# Reshaping a nanobody against a Lar family protein

Target, a bacterial restriction alleviation protein of the Lar family: MLNKSSSFMCPVCGYPDLNEAPYDSFGCATYSICPCCGTEFGYDDSEVSHSVLREKWVNGGMKWWSEYLPSSTNWNPVRQLEEAGLASGK

Starting binder, a nanobody (VHH): EVQLVESGGGVVQPGGSLRLSCAASGFTFRLSYMAWYRQAAGIERELIASIDHRGSTEYVDSVKGRFTISRDNSENTMYLQMNSLRAEDTGLYYCARLRPLLGEAGYWGQGTLVTVSS

Structure prediction before any mutation:
């Protein structure tokens, strides 16, 4: 059963299949955690921008964070950033 | 509401041991990065040990081999076993929740005092 209404993009790493939105319709953080970069929305991003967090994740080697939800076999973090419009030449 | 509550501090002679506990609530503990910091008088807090969500640990050289950080995800509790204590280990010990990408603490406990004196 597919539920496309629950698919959201991570504003840090561009991961396209979040099960919960980072922020609700009122703009409040949901404290959900991206399985790709490990960002908890409302905690990790409370005092810095998503672009700062992205830069740190990229410089740390774009590692897949979750132990419990493995990445797909075709996962490519550079392509993920490009497709999300978040590509960084930095 | 995030809460971190340290316990287990006290007065101990050099060479002695103490075990600190940090009871955590208000966040998903098993997915968190956690750390112990200490603060001696007149000095900024220093990171001494950290443990990631996978259980992987890091230590500063001054405590390596003497201190052991661990976590019990079923009890939402982090521990610091401190052996072979020295006078320079005296200070306030803080439980902290780290922000992994930034490498800094986002939340702190109130601290528990450890005094190593003869």
């Amino acid at each position: 059963m597919l539920n496309k209404s629950s698919s959201f993009m991570c504003p840090v790493c561009g991961y396209p299949d979040l099960n919960e939105a980072p922020y609700d319709s009122f703009g409040c953080a949901t404290y959900s955690i991206c399985p790709c970069c490990g960002t908890e929305f409302g905690y990790d991003d409370s005092e810095v921008s998503h672009s700062v967090l992205r830069e740190k994740w990229v410089n740390g080697g774009m590692k897949w964070w979750s132990e419990y939800l493995p990445s797909s076999t075709n996962w490519n973090p550079v392509r993920q950033l490009e497709e999300a419009g978040l590509a960084s030449g930095k | 509401e995030v809460q971190l509550v340290e316990s287990g501090g006290g007065v101990v002679q050099p060479g002695g041991s103490l075990r600190l506990s940090c009871a955590a609530s208000g966040f998903t503990f098993r997915l968190s990065y956690m750390a112990w910091y200490r603060q001696a008088a007149g000095i900024e807090r220093e990171l001494i040990a950290s443990i990631d969500h996978r259980g992987s640990t890091e230590y500063v050289d001054s405590v390596k081999g003497r201190f052991t950080i661990s976590r019990d995800n079923s009890e939402n509790t982090m521990y610091l076993q401190m052996n072979s204590l020295r006078a320079e280990d005296t200070g306030l010990y803080y439980c902290a929740r780290l922000r992994p990408l930034l490498g800094e603490a986002g939340y702190w406990g109130q601290g528990t005092l450890v005094t190593v004196s003869s």

The site on the target spans helices (V52, L53, K56, W57), strands (I33, T39, E40) and loops (C37, Y43, D44, S46 to V48, W64 to Y68). Numbering is sequential along each chain and follows no antibody scheme. Every mutation is in the binder and is judged against the current lead, initially the starting design. All structures and binding effects are computed, not measured, and may be mistaken.

## Step 1

Problem: R99, in CDR3, rests against target Y43, hydrogen-bonds to its backbone and to target S46, and forms a salt bridge with target E47. What does R99H do?

Solution: Predicted binding is greatly reduced, and no reliable bound structure emerges. Histidine, shorter and mostly neutral, probably cannot reach across these partners.

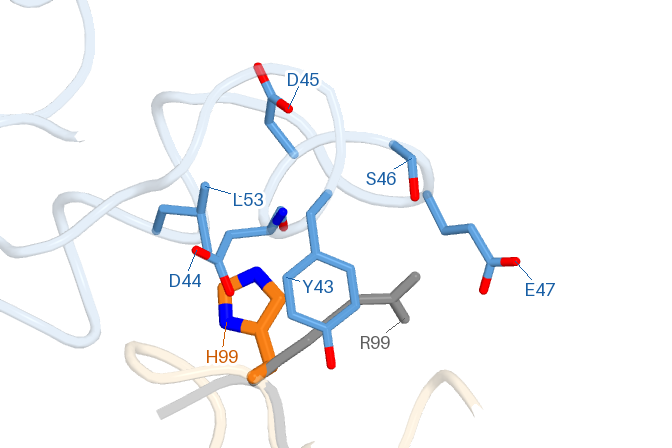
R99H laid onto the earlier design's pose, with the old side chain gray, the new one orange, and target Y43 to E47 and L53 blue. These views use one predicted model apiece and draw its polar contacts as dashes; the text counts only contacts that most of the models share.

## Step 2

Problem: R97, in CDR3, forms a salt bridge with target E40 and meets target Y43 through packing and a backbone hydrogen bond. How does R97L fare?

Solution: It is predicted to diminish binding sharply. The binder's placement becomes uncertain, perhaps because leucine offers the acidic E40 no polar partner.

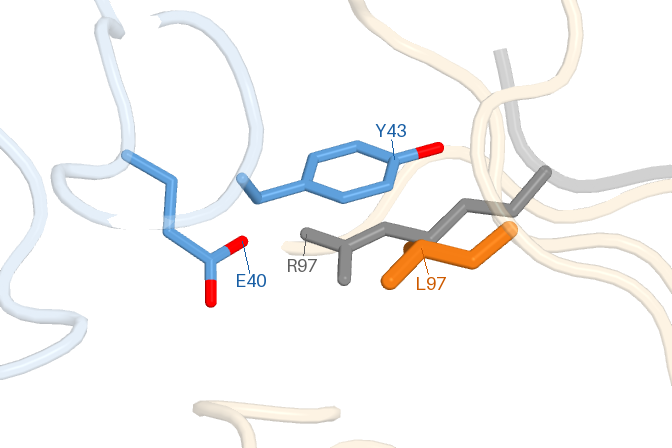
R97L beside target E40 and Y43.

## Step 3

Problem: L31, in CDR1, sits against target I33, W65 and Y68. What follows from L31F?

Solution: Predicted binding is improved, and this variant becomes the current lead. F31 touches the same residues, while binder H53 gains a hydrogen bond to target W65. A broad, flat ring likely fills this aromatic patch more fully.

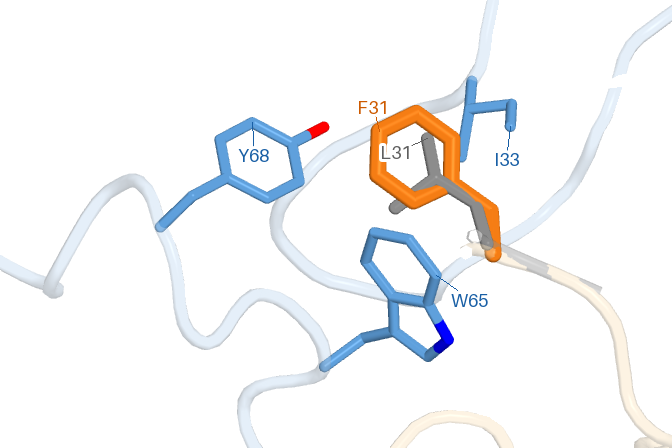
L31F among target I33, W65 and Y68.

## Step 4

Problem: With F31 in place, binder R99 lies against target Y43 and D44 and hydrogen-bonds to S46 and the Y43 backbone. What does R99H do here?

Solution: Predicted binding is severely reduced. No dependable pose results, suggesting that the target loop still calls for arginine's reach and charge.

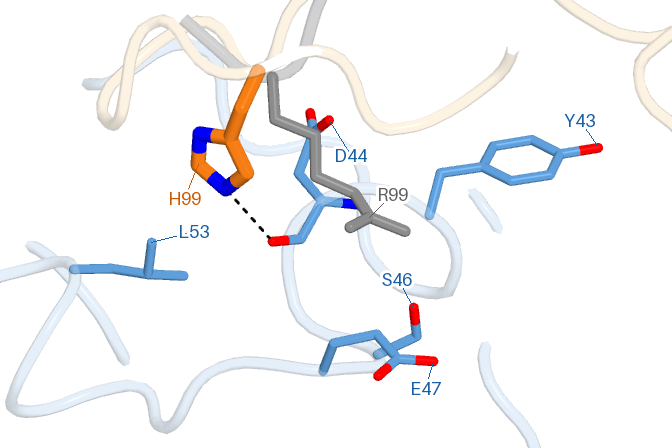
R99H near target Y43, D44, S46, E47 and L53.

## Step 5

Problem: Binder R97 pairs with target E40 and contacts target Y43. What is the effect of R97K?

Solution: The mutation is predicted to diminish binding greatly. Yet K97 keeps the salt bridge, backbone hydrogen bond and packing, and binder G106 gains a backbone hydrogen bond to Y43. The contacts do not explain the loss; arginine's flat guanidinium group may fit in a way that lysine's amine cannot.

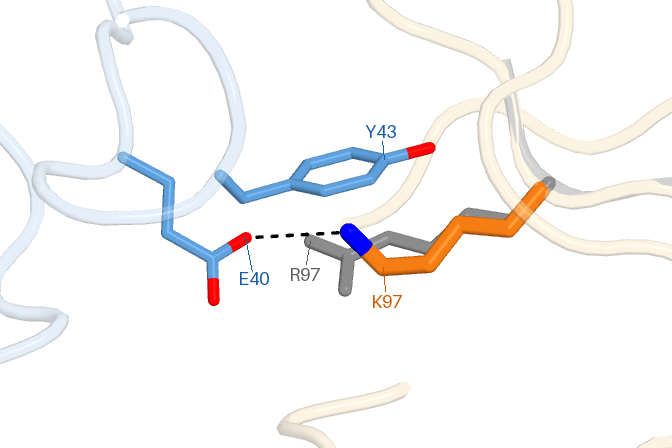
R97K with target E40 and Y43.

## Step 6

Problem: L101, in CDR3, nestles against L53, K56 and W57 on a target helix. How does L101G compare?

Solution: Predicted binding is much reduced, with no trustworthy bound arrangement. Glycine removes the hydrophobic side chain and may also loosen the loop.

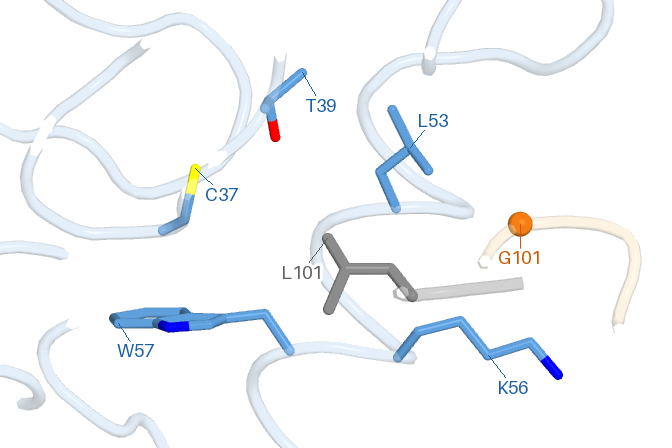
L101G laid onto the earlier design's pose, with target C37, T39, L53, K56 and W57.

## Step 7

Problem: G106, in CDR3, only grazes target Y43. What happens with G106A?

Solution: Predicted binding is sharply reduced. A106 now presses against Y43, while binder R99 loses its packing with target D44. The added methyl group may crowd Y43, or the loop may need a backbone shape that favors glycine.

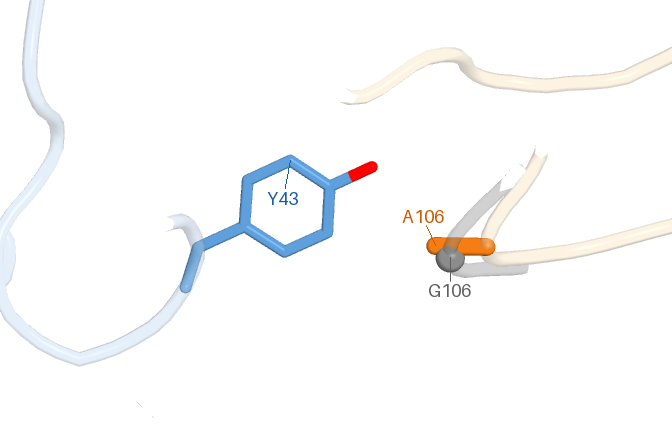
G106A next to target Y43.

## Step 8

Problem: R97N puts a small amide where the binder's arginine meets target E40 and Y43. What is the result?

Solution: It is predicted to diminish binding heavily, and the complex cannot be modelled with confidence. Asparagine is polar but probably too short to stand in for arginine, and it has no charge.

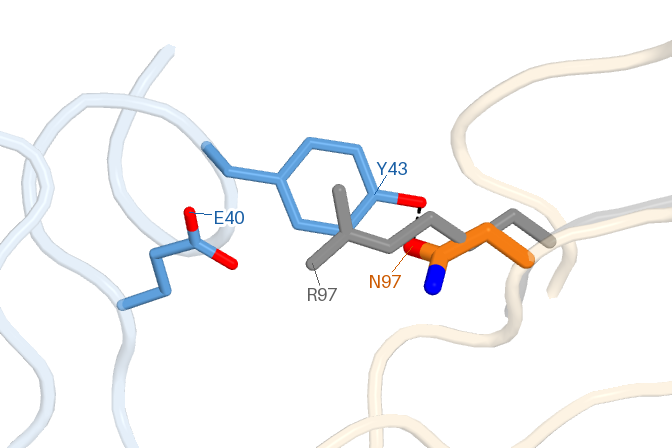
R97N alongside target E40 and Y43.

## Step 9

Problem: Binder R97 lies against the ring of target Y43 while pairing with target E40. What does the aromatic mutation R97F do?

Solution: Predicted binding is greatly reduced. No convincing pose appears, so any ring stacking presumably fails to replace what arginine supplies.

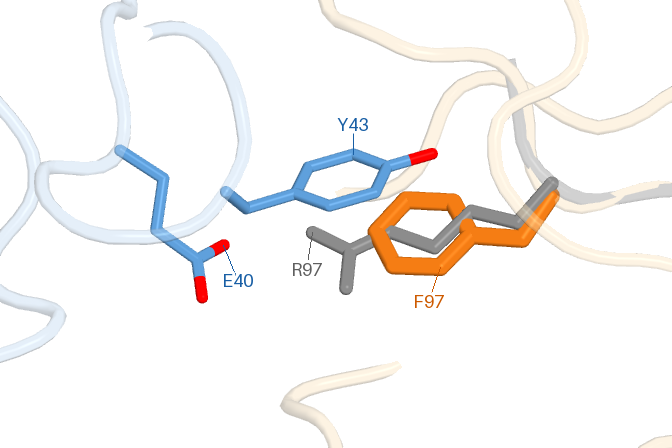
R97F laid onto the earlier design's pose, with target E40 and Y43.

## Step 10

Problem: L102, in CDR3, contacts target V48, L53 and K56. How does L102A fare?

Solution: The change is predicted to diminish binding severely. The bound geometry is left unsettled, and alanine is likely too small to cover this largely nonpolar surface.

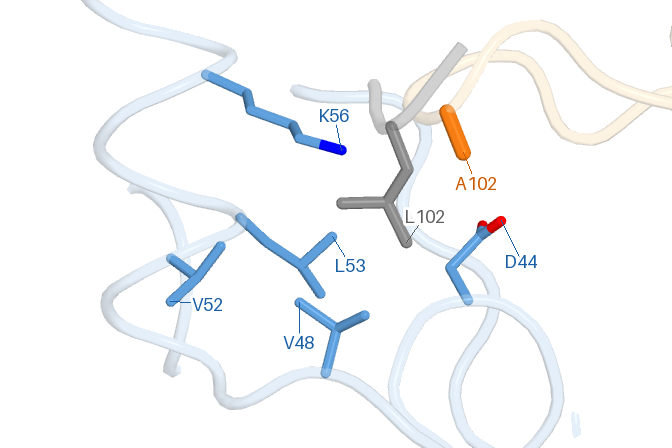
L102A with target D44, V48, V52, L53 and K56.

## Step 11

Problem: T57, in CDR2, makes no lasting contact with the target. What comes of T57I?

Solution: Predicted binding is essentially unchanged, and the current lead keeps T57. Isoleucine makes no lasting contact either, which probably explains why the swap matters so little.

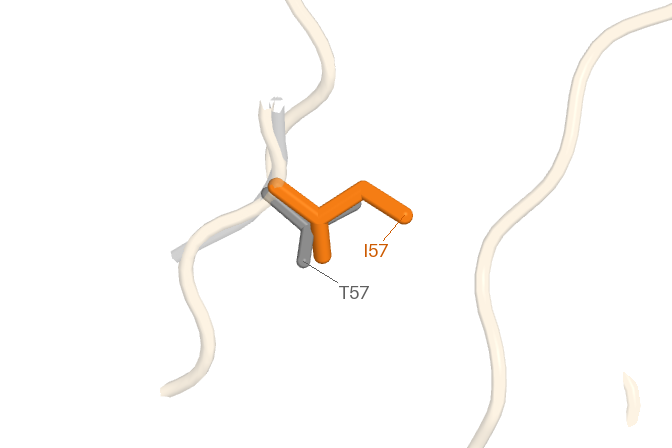
T57I, with no target residue close enough to be drawn.

## Step 12

Problem: Binder R99 touches target Y43 and D44 and hydrogen-bonds to S46 and the Y43 backbone. What does R99Y do?

Solution: Predicted binding is much reduced, and the binder finds no reliable placement. Tyrosine can hydrogen-bond, but its rigid, neutral ring seems poorly suited to this acidic loop.

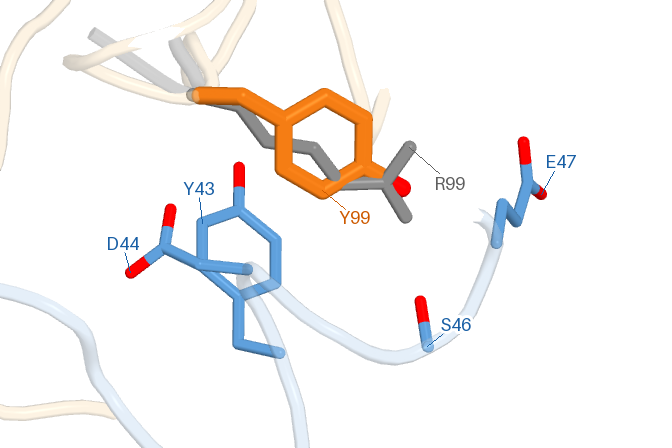
R99Y near target Y43, D44, S46 and E47.

## Step 13

Problem: Binder F31 rests against target I33, W65 and Y68. How does F31I compare?

Solution: It is predicted to diminish binding greatly. I31 keeps I33 and W65 but no longer reaches Y68, and binder L101 loses its contact with target K56. Since leucine and phenylalanine both reach Y68, shape probably matters here as well as hydrophobicity.

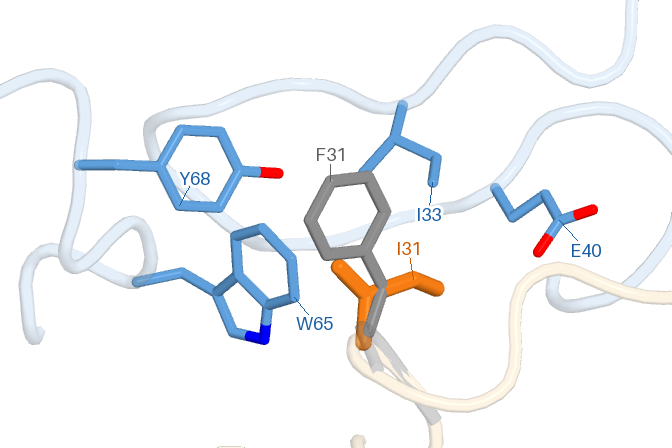
F31I with target I33, E40, W65 and Y68.

## Step 14

Problem: L98, in CDR3, hydrogen-bonds through its backbone to target Y43. What is the effect of L98V?

Solution: Predicted binding is reduced. V98 loses the hydrogen bond and merely brushes Y43. Valine branches close to the main chain and may shift it out of bonding position.

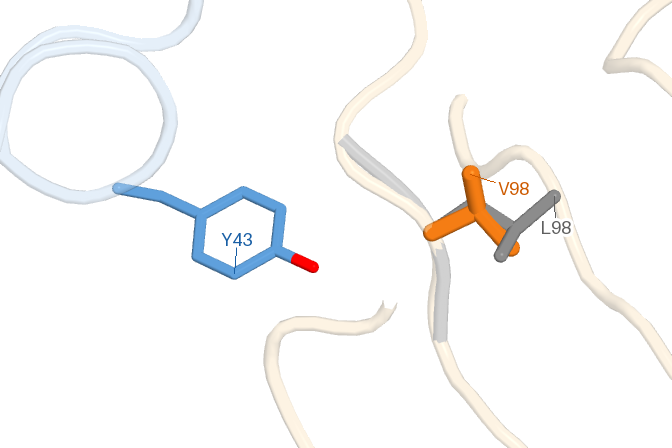
L98V beside target Y43.

## Step 15

Problem: H53, in CDR2, lies against target W65 and hydrogen-bonds to both its backbone and its side chain. What follows from H53R?

Solution: The mutation is predicted to diminish binding. R53 keeps the packing and the bond to the W65 backbone, but loses the side-chain bond. Both it and binder R54 gain salt bridges to target E67, while R54 loses its hydrogen bonds to the backbone of target W64 and W65. The new charge pairs apparently do not repay those losses.

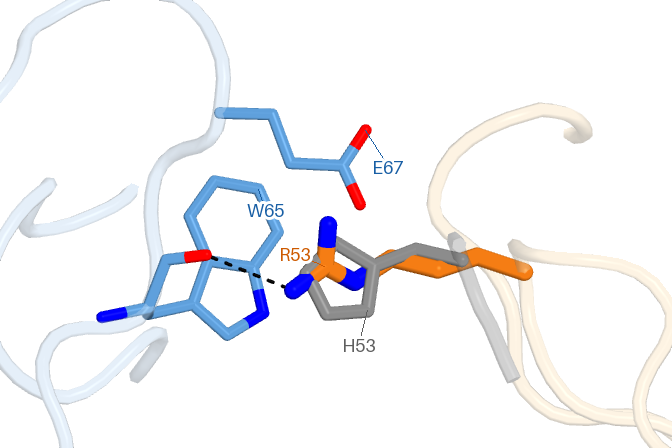
H53R with target W65 and E67.

## Step 16

Problem: L101A leaves a methyl group where the binder's leucine meets target L53, K56 and W57. What happens?

Solution: Predicted binding is severely reduced, without a dependable pose. As alanine and glycine fare alike, missing hydrophobic bulk is a likelier cause than loop flexibility alone.

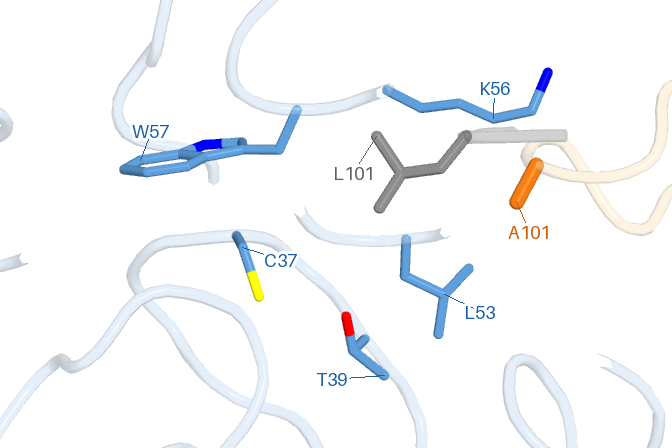
L101A laid onto the earlier design's pose, with target C37, T39, L53, K56 and W57.

## Step 17

Problem: Binder H53 engages target W65 through packing and hydrogen bonds. How does H53Y fare?

Solution: It is predicted to boost binding, and joins L31F in the current lead. Y53 lies against target W65 and Y68 and hydrogen-bonds to the backbone of target W65 and E67. Its predecessor's bond to the W65 side chain is gone, but binder Y33 now makes one. Binder R54 gains a salt bridge with E67 and loses its bond to the backbone of target W64. Tyrosine likely suits the spot by extending the aromatic cluster while still offering a polar group.

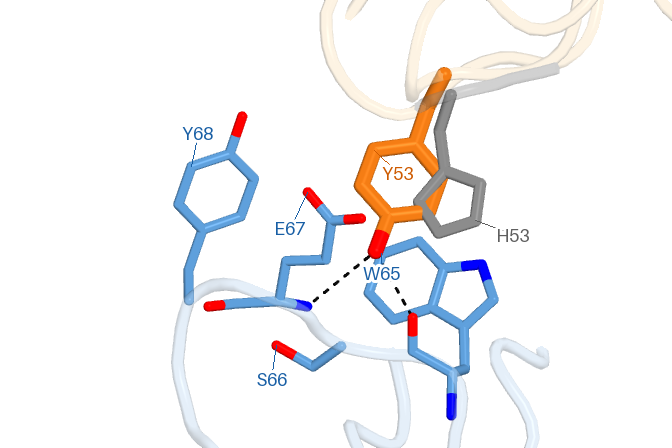
H53Y with target W65, S66, E67 and Y68.

## Step 18

Problem: In the L31F/H53Y binder, R99 contacts target Y43 and D44, hydrogen-bonds to S46 and the Y43 backbone, and forms a salt bridge with target E47. What does R99Y do here?

Solution: Predicted binding is greatly reduced, and no credible complex emerges. The gain in CDR2 apparently cannot offset the loss of arginine's polar network.

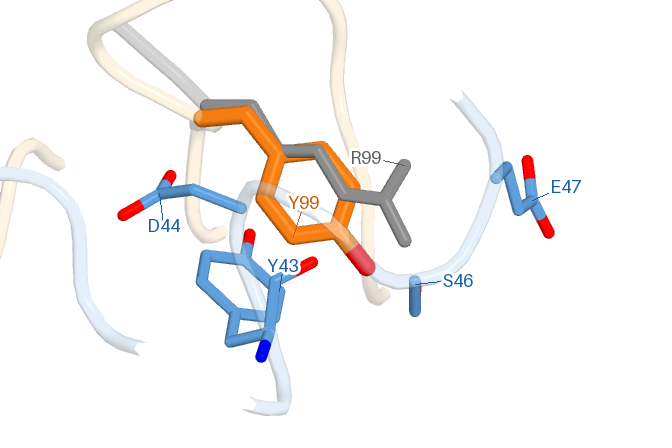
R99Y laid onto the earlier design's pose, with target Y43, D44, S46 and E47.

## The resulting design

The best design is L31F/H53Y. Its predicted binding is greatly improved over the start, and its interface is modelled with moderate confidence.

Final sequence: EVQLVESGGGVVQPGGSLRLSCAASGFTFRFSYMAWYRQAAGIERELIASIDYRGSTEYVDSVKGRFTISRDNSENTMYLQMNSLRAEDTGLYYCARLRPLLGEAGYWGQGTLVTVSS

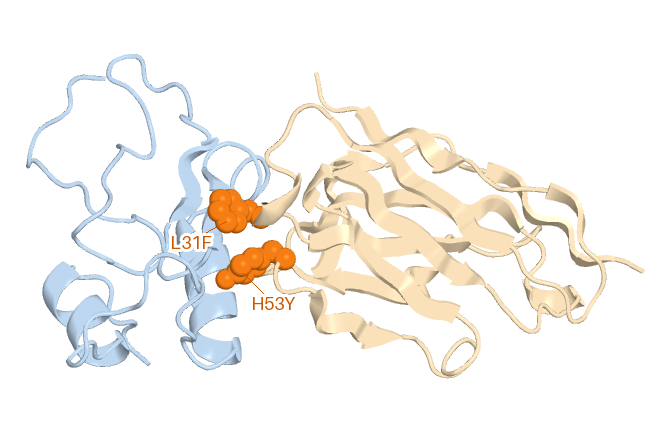
The whole final complex, with the target pale blue, the binder pale orange and the L31F/H53Y side chains as orange spheres.

## What this target wants from a binder

The predictions favor arginine at binder position 97, facing target E40 and Y43, and at 99, facing the target loop from Y43 to E47. Charge alone seems insufficient at 97, where even lysine fares poorly. They also favor bulky hydrophobic side chains, here leucines, at binder positions 101 and 102, against target V48, L53, K56 and W57.

The predicted gains come from aromatic rings around target W65 and Y68: phenylalanine at binder position 31 and tyrosine at 53, supported by polar contacts from binder Y33 and R54.

On the binder, the predictions argue against replacing R97 or R99, shrinking L101 or L102, and placing isoleucine at 31 or arginine at 53. Near target Y43, they prefer leucine to valine at binder position 98 and glycine to alanine at 106, probably because CDR3 must keep its shape around that ring.